# Side-chain replacements in a minibinder against a phage tail assembly chaperone

A lone phenylalanine stands out among the aliphatic, small polar and charged side chains of a mostly helical site on the target, the phage tail assembly chaperone protein (E, or 41 or 14) from Pseudomonadota. The binder is a 75-residue miniprotein with three helices. All structures and changes in binding described here are computed predictions, and none has been measured.

Target sequence: MTMTIKLREPVQINGATVGVLHLRRPKVRDLEAIDKVAGETAKTVALIANLAEWTPDQVRELDAADFAAASKAVAEMLGNG

Starting binder: MNYTKEEKELIEKLANEAYEFSIEQFGFTDSDILEKAQKIAIQKVIEKGLKNKLQISFFIHGAFIEAVLELEAKS

The two are predicted to dock like this:
């Protein structure tokens, strides 16, 4: 199951205003990519970036409440096994 | 494995408690103290029998951020 999050605060992605964050289901390579990242926030930024196909800097532009919602959505996707 | 509603509420409660504990013990100081509080909350959830550590970590992190935002809005 993929997740779609409606953003409280739209962000600019490649010059376009984006009001939704689409997250695909995590793959093992996504989990490997964050394994060496230190810090819970940095791991979350990196994983969401991979799942949304955004850069980490674009993820850092999210409103904090939208980022929290995205983190919880990732947790739900990891439980569908 | 999806968490039940009760399990999600427990995770959110523990994240809030870890944040409040961090404020009481160390003051509102730096990210290292807050990071430790998140790890304590994750360990407590694991000890209550919730199994998927990676899933727990992301859920606690989101709940912790929401708790911080909620408390800041009340001050």
């Amino acid at each position: 199951m993929t997740m779609t999050i409606k953003l409280r605060e739209p962000v600019q992605i490649n010059g376009a205003t984006v009001g939704v964050l689409h997250l695909r289901r995590p793959k093992v390579r996504d989990l490997e990519a964050i394994d060496k990242v230190a810090g819970e926030t940095a791991k979350t930024v990196a994983l969401i970036a991979n799942l949304a196909e955004w850069t980490p800097d674009q993820v850092r532009e999210l409103d904090a409440a939208d980022f929290a919602a995205a983190s919880k959505a990732v947790a739900e996707m990891l439980g569908n096994g | 494995m999806n968490y039940t509603k009760e399990e999600k509420e427990l995770i959110e409660k523990l994240a809030n408690e870890a944040y409040e504990f961090s404020i009481e013990q160390f003051g509102f100081t730096d990210s290292d103290i807050l990071e430790k509080a998140q790890k304590i909350a994750i360990q407590k959830v694991i000890e209550k029998g919730l199994k998927n550590k990676l899933q727990i970590s992301f859920f606690i992190h989101g709940a912790f951020i929401e708790a911080v935002l909620e408390l800041e809005a009340k001050s």

Each variant is made from, and compared with, the working design, meaning the best design so far. Initially this is the starting binder, which cannot be placed reliably on the target. Residues belong to the binder unless identified as the target's.

## Phe58 to Leu and Phe59 to Glu

This variant comes out behind the starting design in the prediction. It exchanges adjacent aromatic rings on helix 3 for an aliphatic side chain and an acid. Neither design docks convincingly, so contacts cannot explain the result.

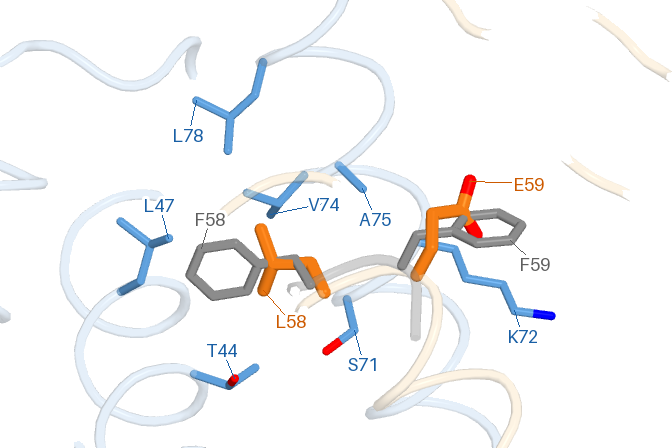
Phe58 to Leu and Phe59 to Glu near target Thr44, Val74 and Ala75, with old side chains gray, new ones orange and target residues blue. These views use one predicted model apiece and draw its polar contacts as dashes; the discussion ignores those that don't recur across predictions.

## Asn2 to Leu, Gln55 to Asp, Phe58 to Leu and Glu66 to Lys

The prediction puts these replacements behind the starting design. They make a loop position near the amino terminus hydrophobic, while helix 3 gains an acid, loses a ring and has one charge reversed. The binding mode remains undefined.

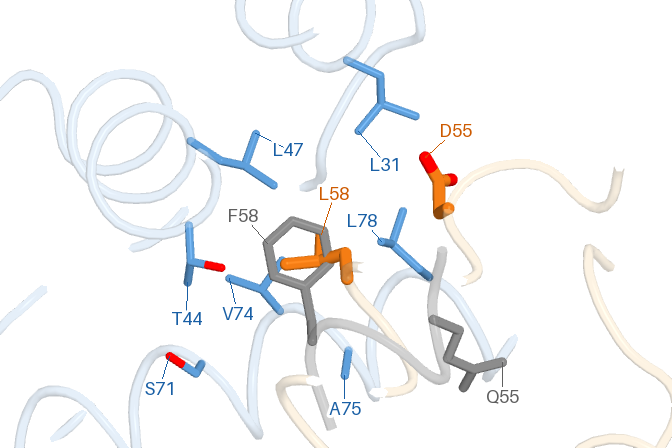
Phe58 to Leu and Gln55 to Asp, with target Leu31, Leu47, Ala75 and Leu78.

## Asn2 to Leu and Ile65 to Leu

This pair also falls behind in the prediction. Alongside the loop replacement, Leu65 moves a branch point away from the backbone of helix 3 without changing the side chain's size. No dependable interface emerges to interpret.

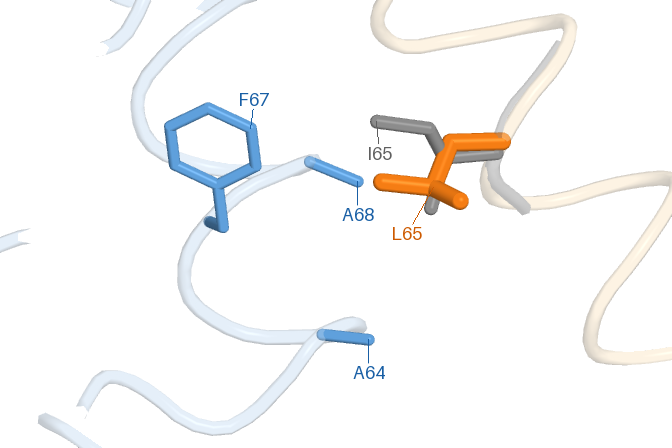
Ile65 to Leu beside target Ala64, Phe67 and Ala68.

## Glu35 to Asn and Phe59 to Ile

The variant comes out behind, leaving the starting binder as the working design. Helix 2 loses a negative charge and helix 3 an aromatic ring, but the modelled placement is too uncertain to assign contacts to either position.

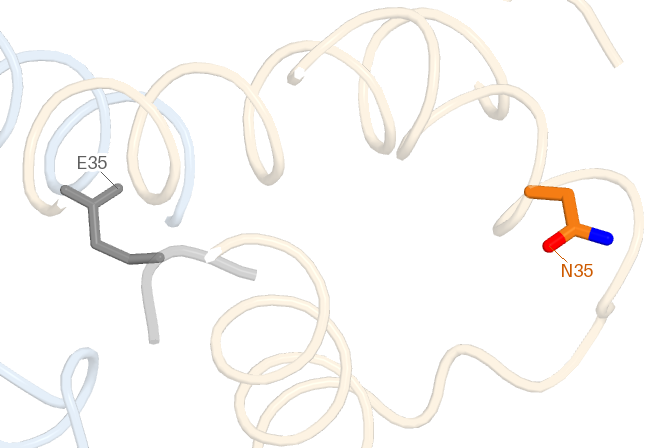
Glu35 to Asn, with the old binder superposed on the new pose and no target residue near enough to draw.

## Asn52 to Ser, Phe58 to Leu, Phe59 to Leu and Leu69 to Tyr

Together these replacements come out far ahead in the prediction, and all four are carried forward. The binder now adopts a defined position. On helix 3, Leu58 nestles against target Thr44, Val74 and Ala75, and its backbone hydrogen-bonds to target Ser71. Tyr69 covers target Ala64 and Ala65, Leu59 only grazes target Ala75, and the loop residue Ser52 makes no persistent contact.

Leucine may fit among these small and branched target side chains more easily than a rigid phenyl ring. However, Leu58 also appears in two earlier variants that fall behind, so it does not guarantee a gain, and the credit belongs to the combination.

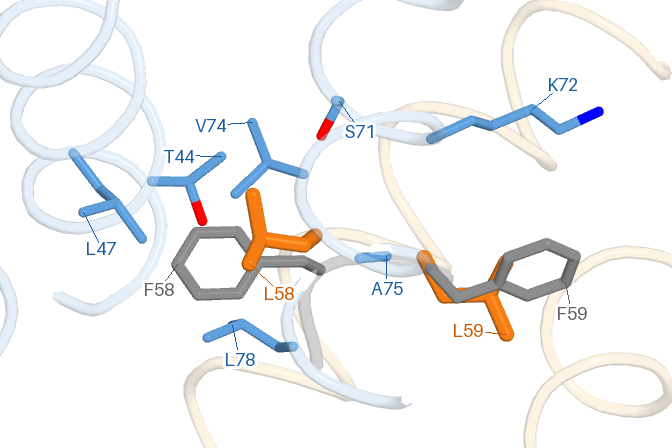
Phe58 to Leu and Phe59 to Leu, with target Thr44, Ser71, Val74 and Ala75.

## Phe28 to Leu and Lys53 to Arg

This variant lands far behind the new working design in the prediction. Phe28 reaches from a loop to target Ala64, a contact that leucine does not maintain. On helix 3, Arg53 lies against target Glu40 as lysine does and adds a salt bridge. The new ion pair is evidently not enough to yield a gain, although the effects of the two replacements cannot be separated.

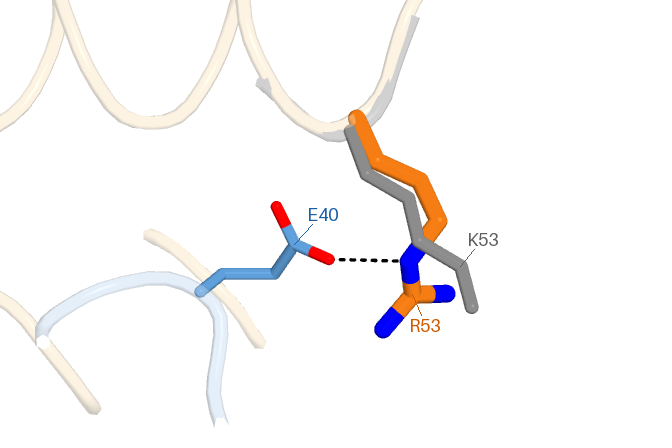
Lys53 to Arg next to target Glu40.

## Leu14 to Val, Glu17 to Asp, Lys53 to Leu and Gln55 to Ser

The prediction places this set far behind. In the working design, Leu14 on helix 1 and Lys53 both touch target Glu40, Glu17 hydrogen-bonds to target Thr41, and Gln55 rests on target Leu78. Every replacement shortens a side chain and could put its partner out of reach, but the variant has no reliable placement in which to check this.

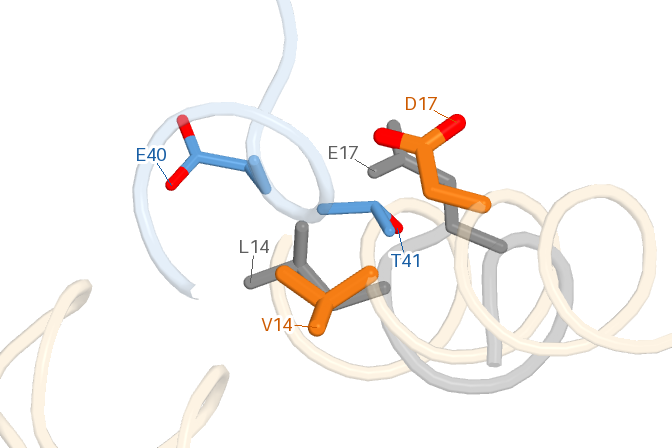
Glu17 to Asp and Leu14 to Val, with target Glu40 and Thr41.

## Gln25 to Asp, Lys36 to Arg, Gln43 to Lys and Gly62 to Ala

These replacements come out behind in the prediction. On helix 1, Gln25 lies along target Arg60 and hydrogen-bonds to its backbone and side chain, whereas Asp25 offers only a salt bridge. Positions 36 and 43, on helix 2, have no lasting target contact in either design.

Gly62 on helix 3 just brushes target Ala68, Ser71 and Lys72, and alanine packs against them. Ser57 gains contact with target Glu40, but Ile65 loses its packing with target Phe67, as does Glu66 with target Lys72. The added methyl group may hold this part of the helix away from the target.

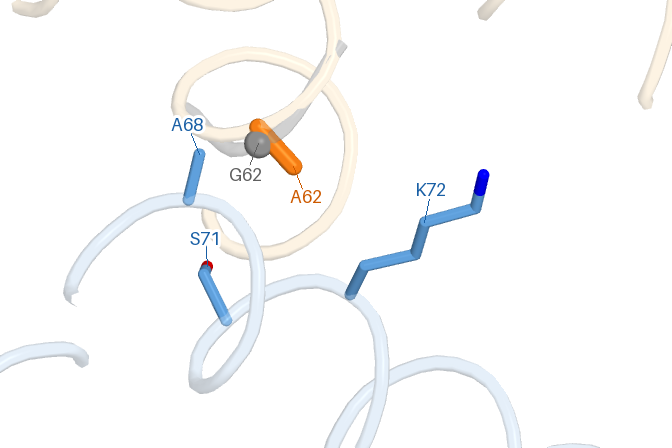
Gly62 to Ala facing target Ala68, Ser71 and Lys72.

## Leu14 to Ile, Phe21 to Trp, Gln25 to Arg and Leu59 to Val

The variant drops far behind in the prediction and loses its defined binding mode. In the working design, Phe21 on helix 1 sits against target Thr41, Val45 and Phe67, the site's lone phenylalanine. Tryptophan may be too large there, and Arg25 would bring a positive charge toward target Arg60. Isoleucine and valine also favor helices less than the leucines they replace near target Glu40 and Ala75. Any of these could contribute.

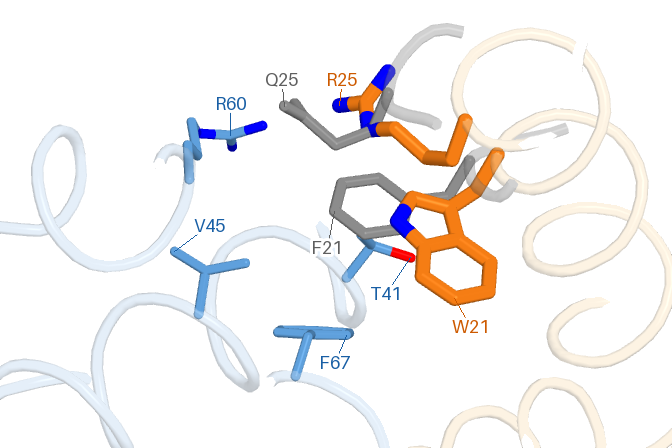
Phe21 to Trp and Gln25 to Arg, superposed on the earlier design's pose, with target Thr41, Val45, Arg60 and Phe67.

## Gln55 to Arg and Gly62 to Ala

In the prediction, this pair finishes far behind. Arg55 keeps the contact with target Leu78 and extends to target Gly79, while Ala62 presses on target Ala68 and Lys72. Hydrogen bonds disappear elsewhere: from Glu17 to target Thr41, from Gln25 to the backbone of target Arg60, and from the Leu58 backbone to target Ser71. Both variants carrying Ala62 thus gain local packing and lose other contacts, which suggests, without isolating the cause, that glycine allows a better fit.

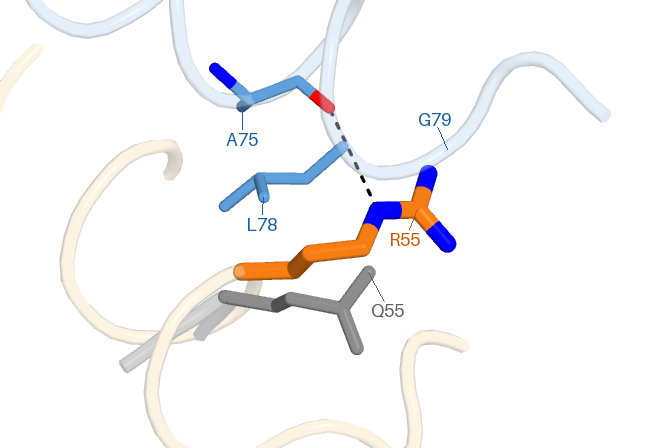
Gln55 to Arg near target Ala75, Leu78 and Gly79.

## Phe26 to Ile, Lys53 to Arg, Leu54 to Phe and Gln55 to Met

This combination comes out far behind, with no trustworthy predicted complex. In the working design, Phe26 on helix 1 meets target Ala64 and Phe67, and Leu54 on helix 3 occupies an aliphatic patch of target Ile34, Leu47 and Leu78. Removing a ring from the first position and adding one at the second may spoil both fits. The replacements at 53 and 55, beside target Glu40 and Leu78, could also contribute.

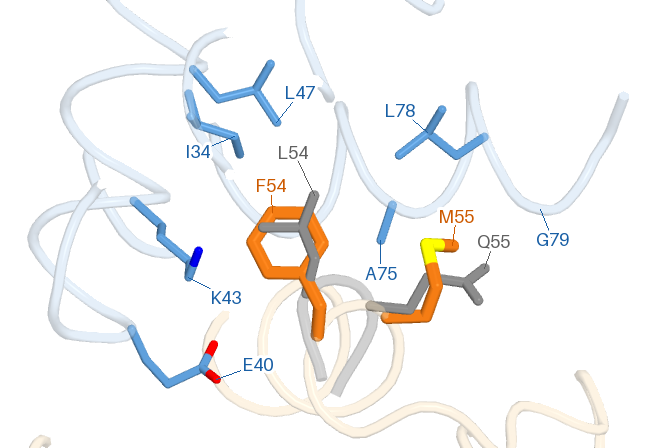
Leu54 to Phe and Gln55 to Met, with target Ile34, Leu47, Ala75 and Leu78.

## Phe26 to Leu, Leu54 to Gln, Leu58 to Trp and Glu66 to Lys

Again the prediction leaves the variant far behind, and its position on the target is unresolved. The old contacts suggest several reasons. Leu26 removes a ring beside target Phe67, Gln54 offers a polar amide to the aliphatic patch, and Trp58 may overfill the space between target Thr44 and Val74. Lys66 replaces the acid that forms a salt bridge with target Lys72, inviting repulsion.

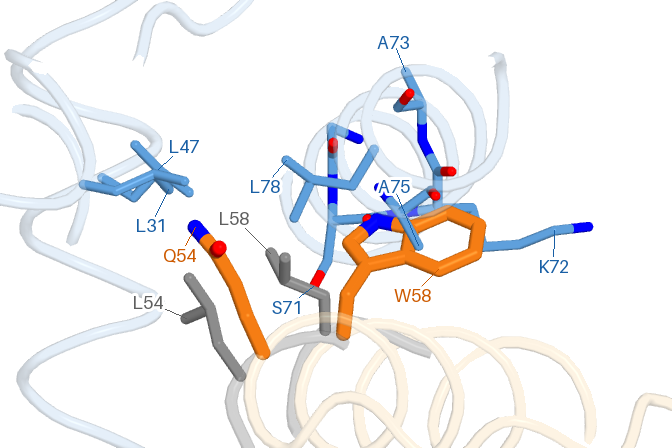
Leu58 to Trp and Leu54 to Gln, overlaid on the earlier design's pose, with target Leu47, Ser71, Ala75 and Leu78.

## Leu14 to Gln and Leu59 to Ile

These two replacements come out behind in the prediction. Gln14 retains the contact with target Glu40, which Ser57 now also touches, and Ile59 sits more firmly on target Ala75 than leucine does. The contacts do not account for the setback.

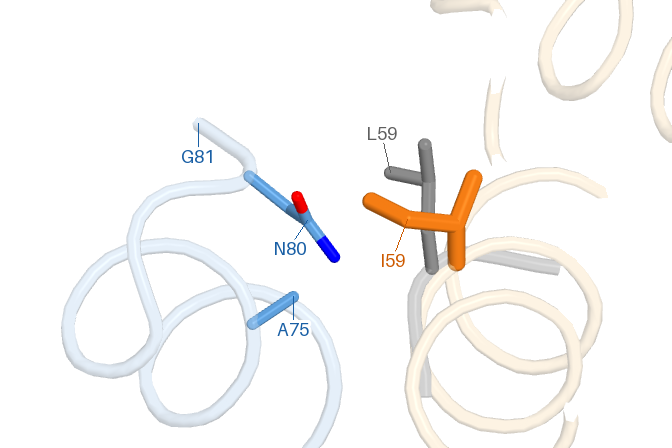
Leu59 to Ile beside target Ala75, Asn80 and Gly81.

## Ile65 to Val and Tyr69 to Leu

This variant comes out ahead in the prediction and becomes the working design. Both helix 3 side chains shrink yet keep their partners: target Ala64, Phe67 and Ala68 for Val65, and target Ala64 and Ala65 for Leu69, which restores the starting residue.

Further along the helix, Leu58 now reaches target Ile48, and Gln55 touches target Ala75 and hydrogen-bonds to its backbone. Glu17 loses its hydrogen bond to target Thr41, and Phe28 its contact with target Ala64. Less bulk over this alanine-rich surface may let helix 3 settle more favorably, though neither replacement is tested alone.

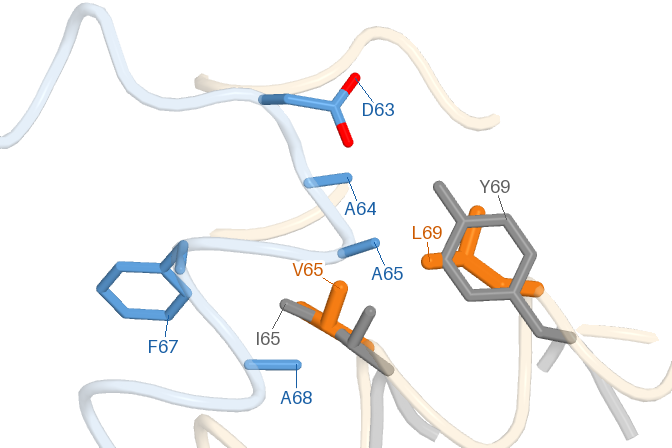
Ile65 to Val and Tyr69 to Leu over target Ala64, Ala65, Phe67 and Ala68.

## Phe21 to Ile, Gln25 to Asp, Lys53 to Ala and Val65 to Ile

Against the updated working design, this set is predicted to be far behind. Ile21 keeps target Thr41 but misses target Val45 and Phe67, and Asp25 again trades packing and a backbone hydrogen bond at target Arg60 for a salt bridge. Ala53 and Ile65 retain their predecessors' partners, but Gln55 leaves target Ala75 and Leu58 leaves target Ile48. The shorter reach at positions 21 and 25 is a plausible part of the cost.

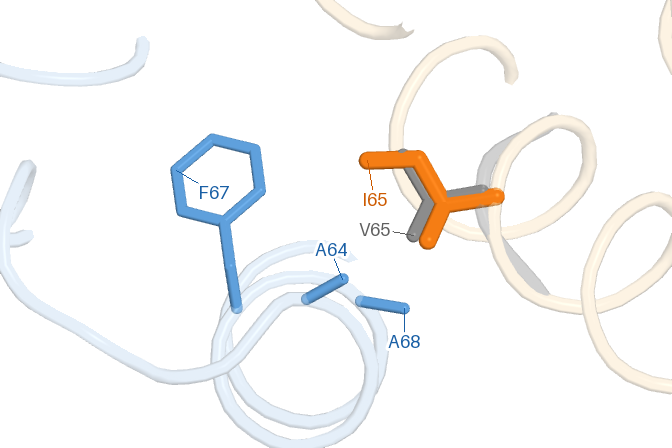
Val65 to Ile with target Ala64, Phe67 and Ala68.

## Phe21 to Tyr and Ala63 to Val

The pair comes out about level in the prediction and is not carried forward. Tyr21 holds target Thr41 and Phe67 but not target Val45, while Val63 on helix 3 firms up a marginal contact with target Lys72. Leu54 gains packing with target Lys43, and Leu59 with target Ala75, whereas Gln25, Gln55 and His61 lose packing with target Arg60, Ala75 and Thr44, respectively. These changes appear to cancel.

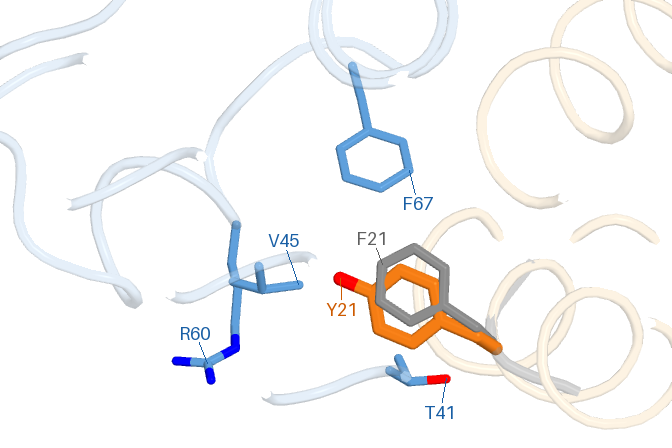
Phe21 to Tyr among target Thr41, Val45, Arg60 and Phe67.

## Leu58 to Ala and Val65 to Phe

The prediction puts this variant far behind. Leu58 spans target Thr44, Ile48, Val74, Ala75 and Leu78, whereas alanine reaches only target Ala75 and loses the backbone hydrogen bond to target Ser71. Phe65 keeps target Phe67 and Ala68 but gives up target Ala64. Phe21 also parts from target Val45, and Gln55 from target Ala75.

A restored contact between Phe28 and target Ala64 and a salt bridge from Lys53 to target Glu40 do not compensate. A likely reading is too little bulk at position 58, perhaps with too much at 65.

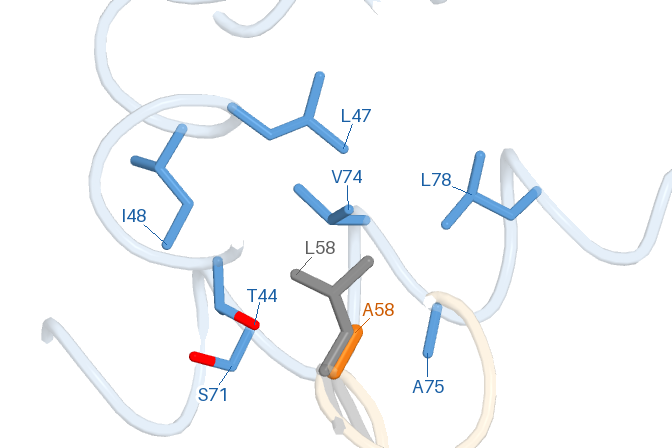
Leu58 to Ala, with target Thr44, Ile48, Ser71, Val74, Ala75 and Leu78.

## The final design and what the target favors

The best design overall is the one produced by Ile65 to Val and Tyr69 to Leu. It comes out far ahead of the start, with a confidently predicted interface. Its net replacements are Asn52 to Ser, Phe58 to Leu, Phe59 to Leu and Ile65 to Val.

Final binder: MNYTKEEKELIEKLANEAYEFSIEQFGFTDSDILEKAQKIAIQKVIEKGLKSKLQISLLIHGAFVEAVLELEAKS

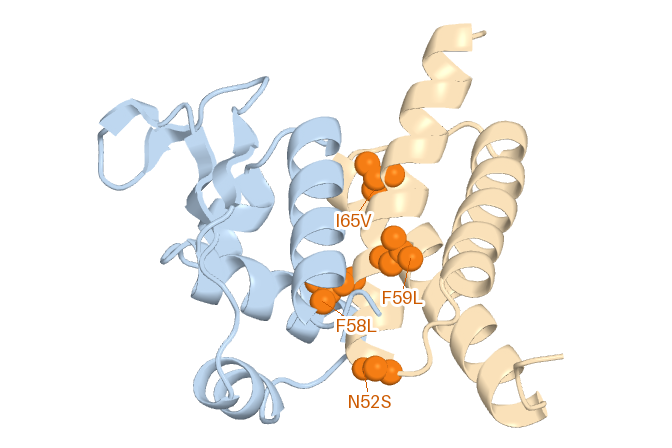
The final complex, with the target pale blue, the binder pale orange and side chains that differ from the start as orange spheres.

The predictions favor an interface carried by helix 3, with moderately sized aliphatic side chains. Leu54 and Leu58 cover the hydrophobic surface formed by target Ile34, Leu47, Ile48, Val74 and Leu78, while Gly62, Val65 and Leu69 suit the alanine-rich stretch around target Phe67. Polar contacts accompany this packing: Gln55 to the backbone of target Ala75, Ser57 to target Thr44 and the backbone of target Glu40, His61 to target Thr41, and Glu66 to target Lys72. From helix 1, the predictions favor aromatic rings at 21 and 26 against target Phe67, with tyrosine apparently tolerated at 21, and glutamine at 25 against target Arg60.

The predictions disfavor variants with tryptophan or alanine at 58, phenylalanine or glutamine at 54, alanine at 62, phenylalanine at 65, a charged residue at 25 or lysine at 66. Because every variant combines replacements, these preferences for single positions are inferences. More broadly, preserving the fit across the interface serves predicted binding better than adding a local contact or salt bridge.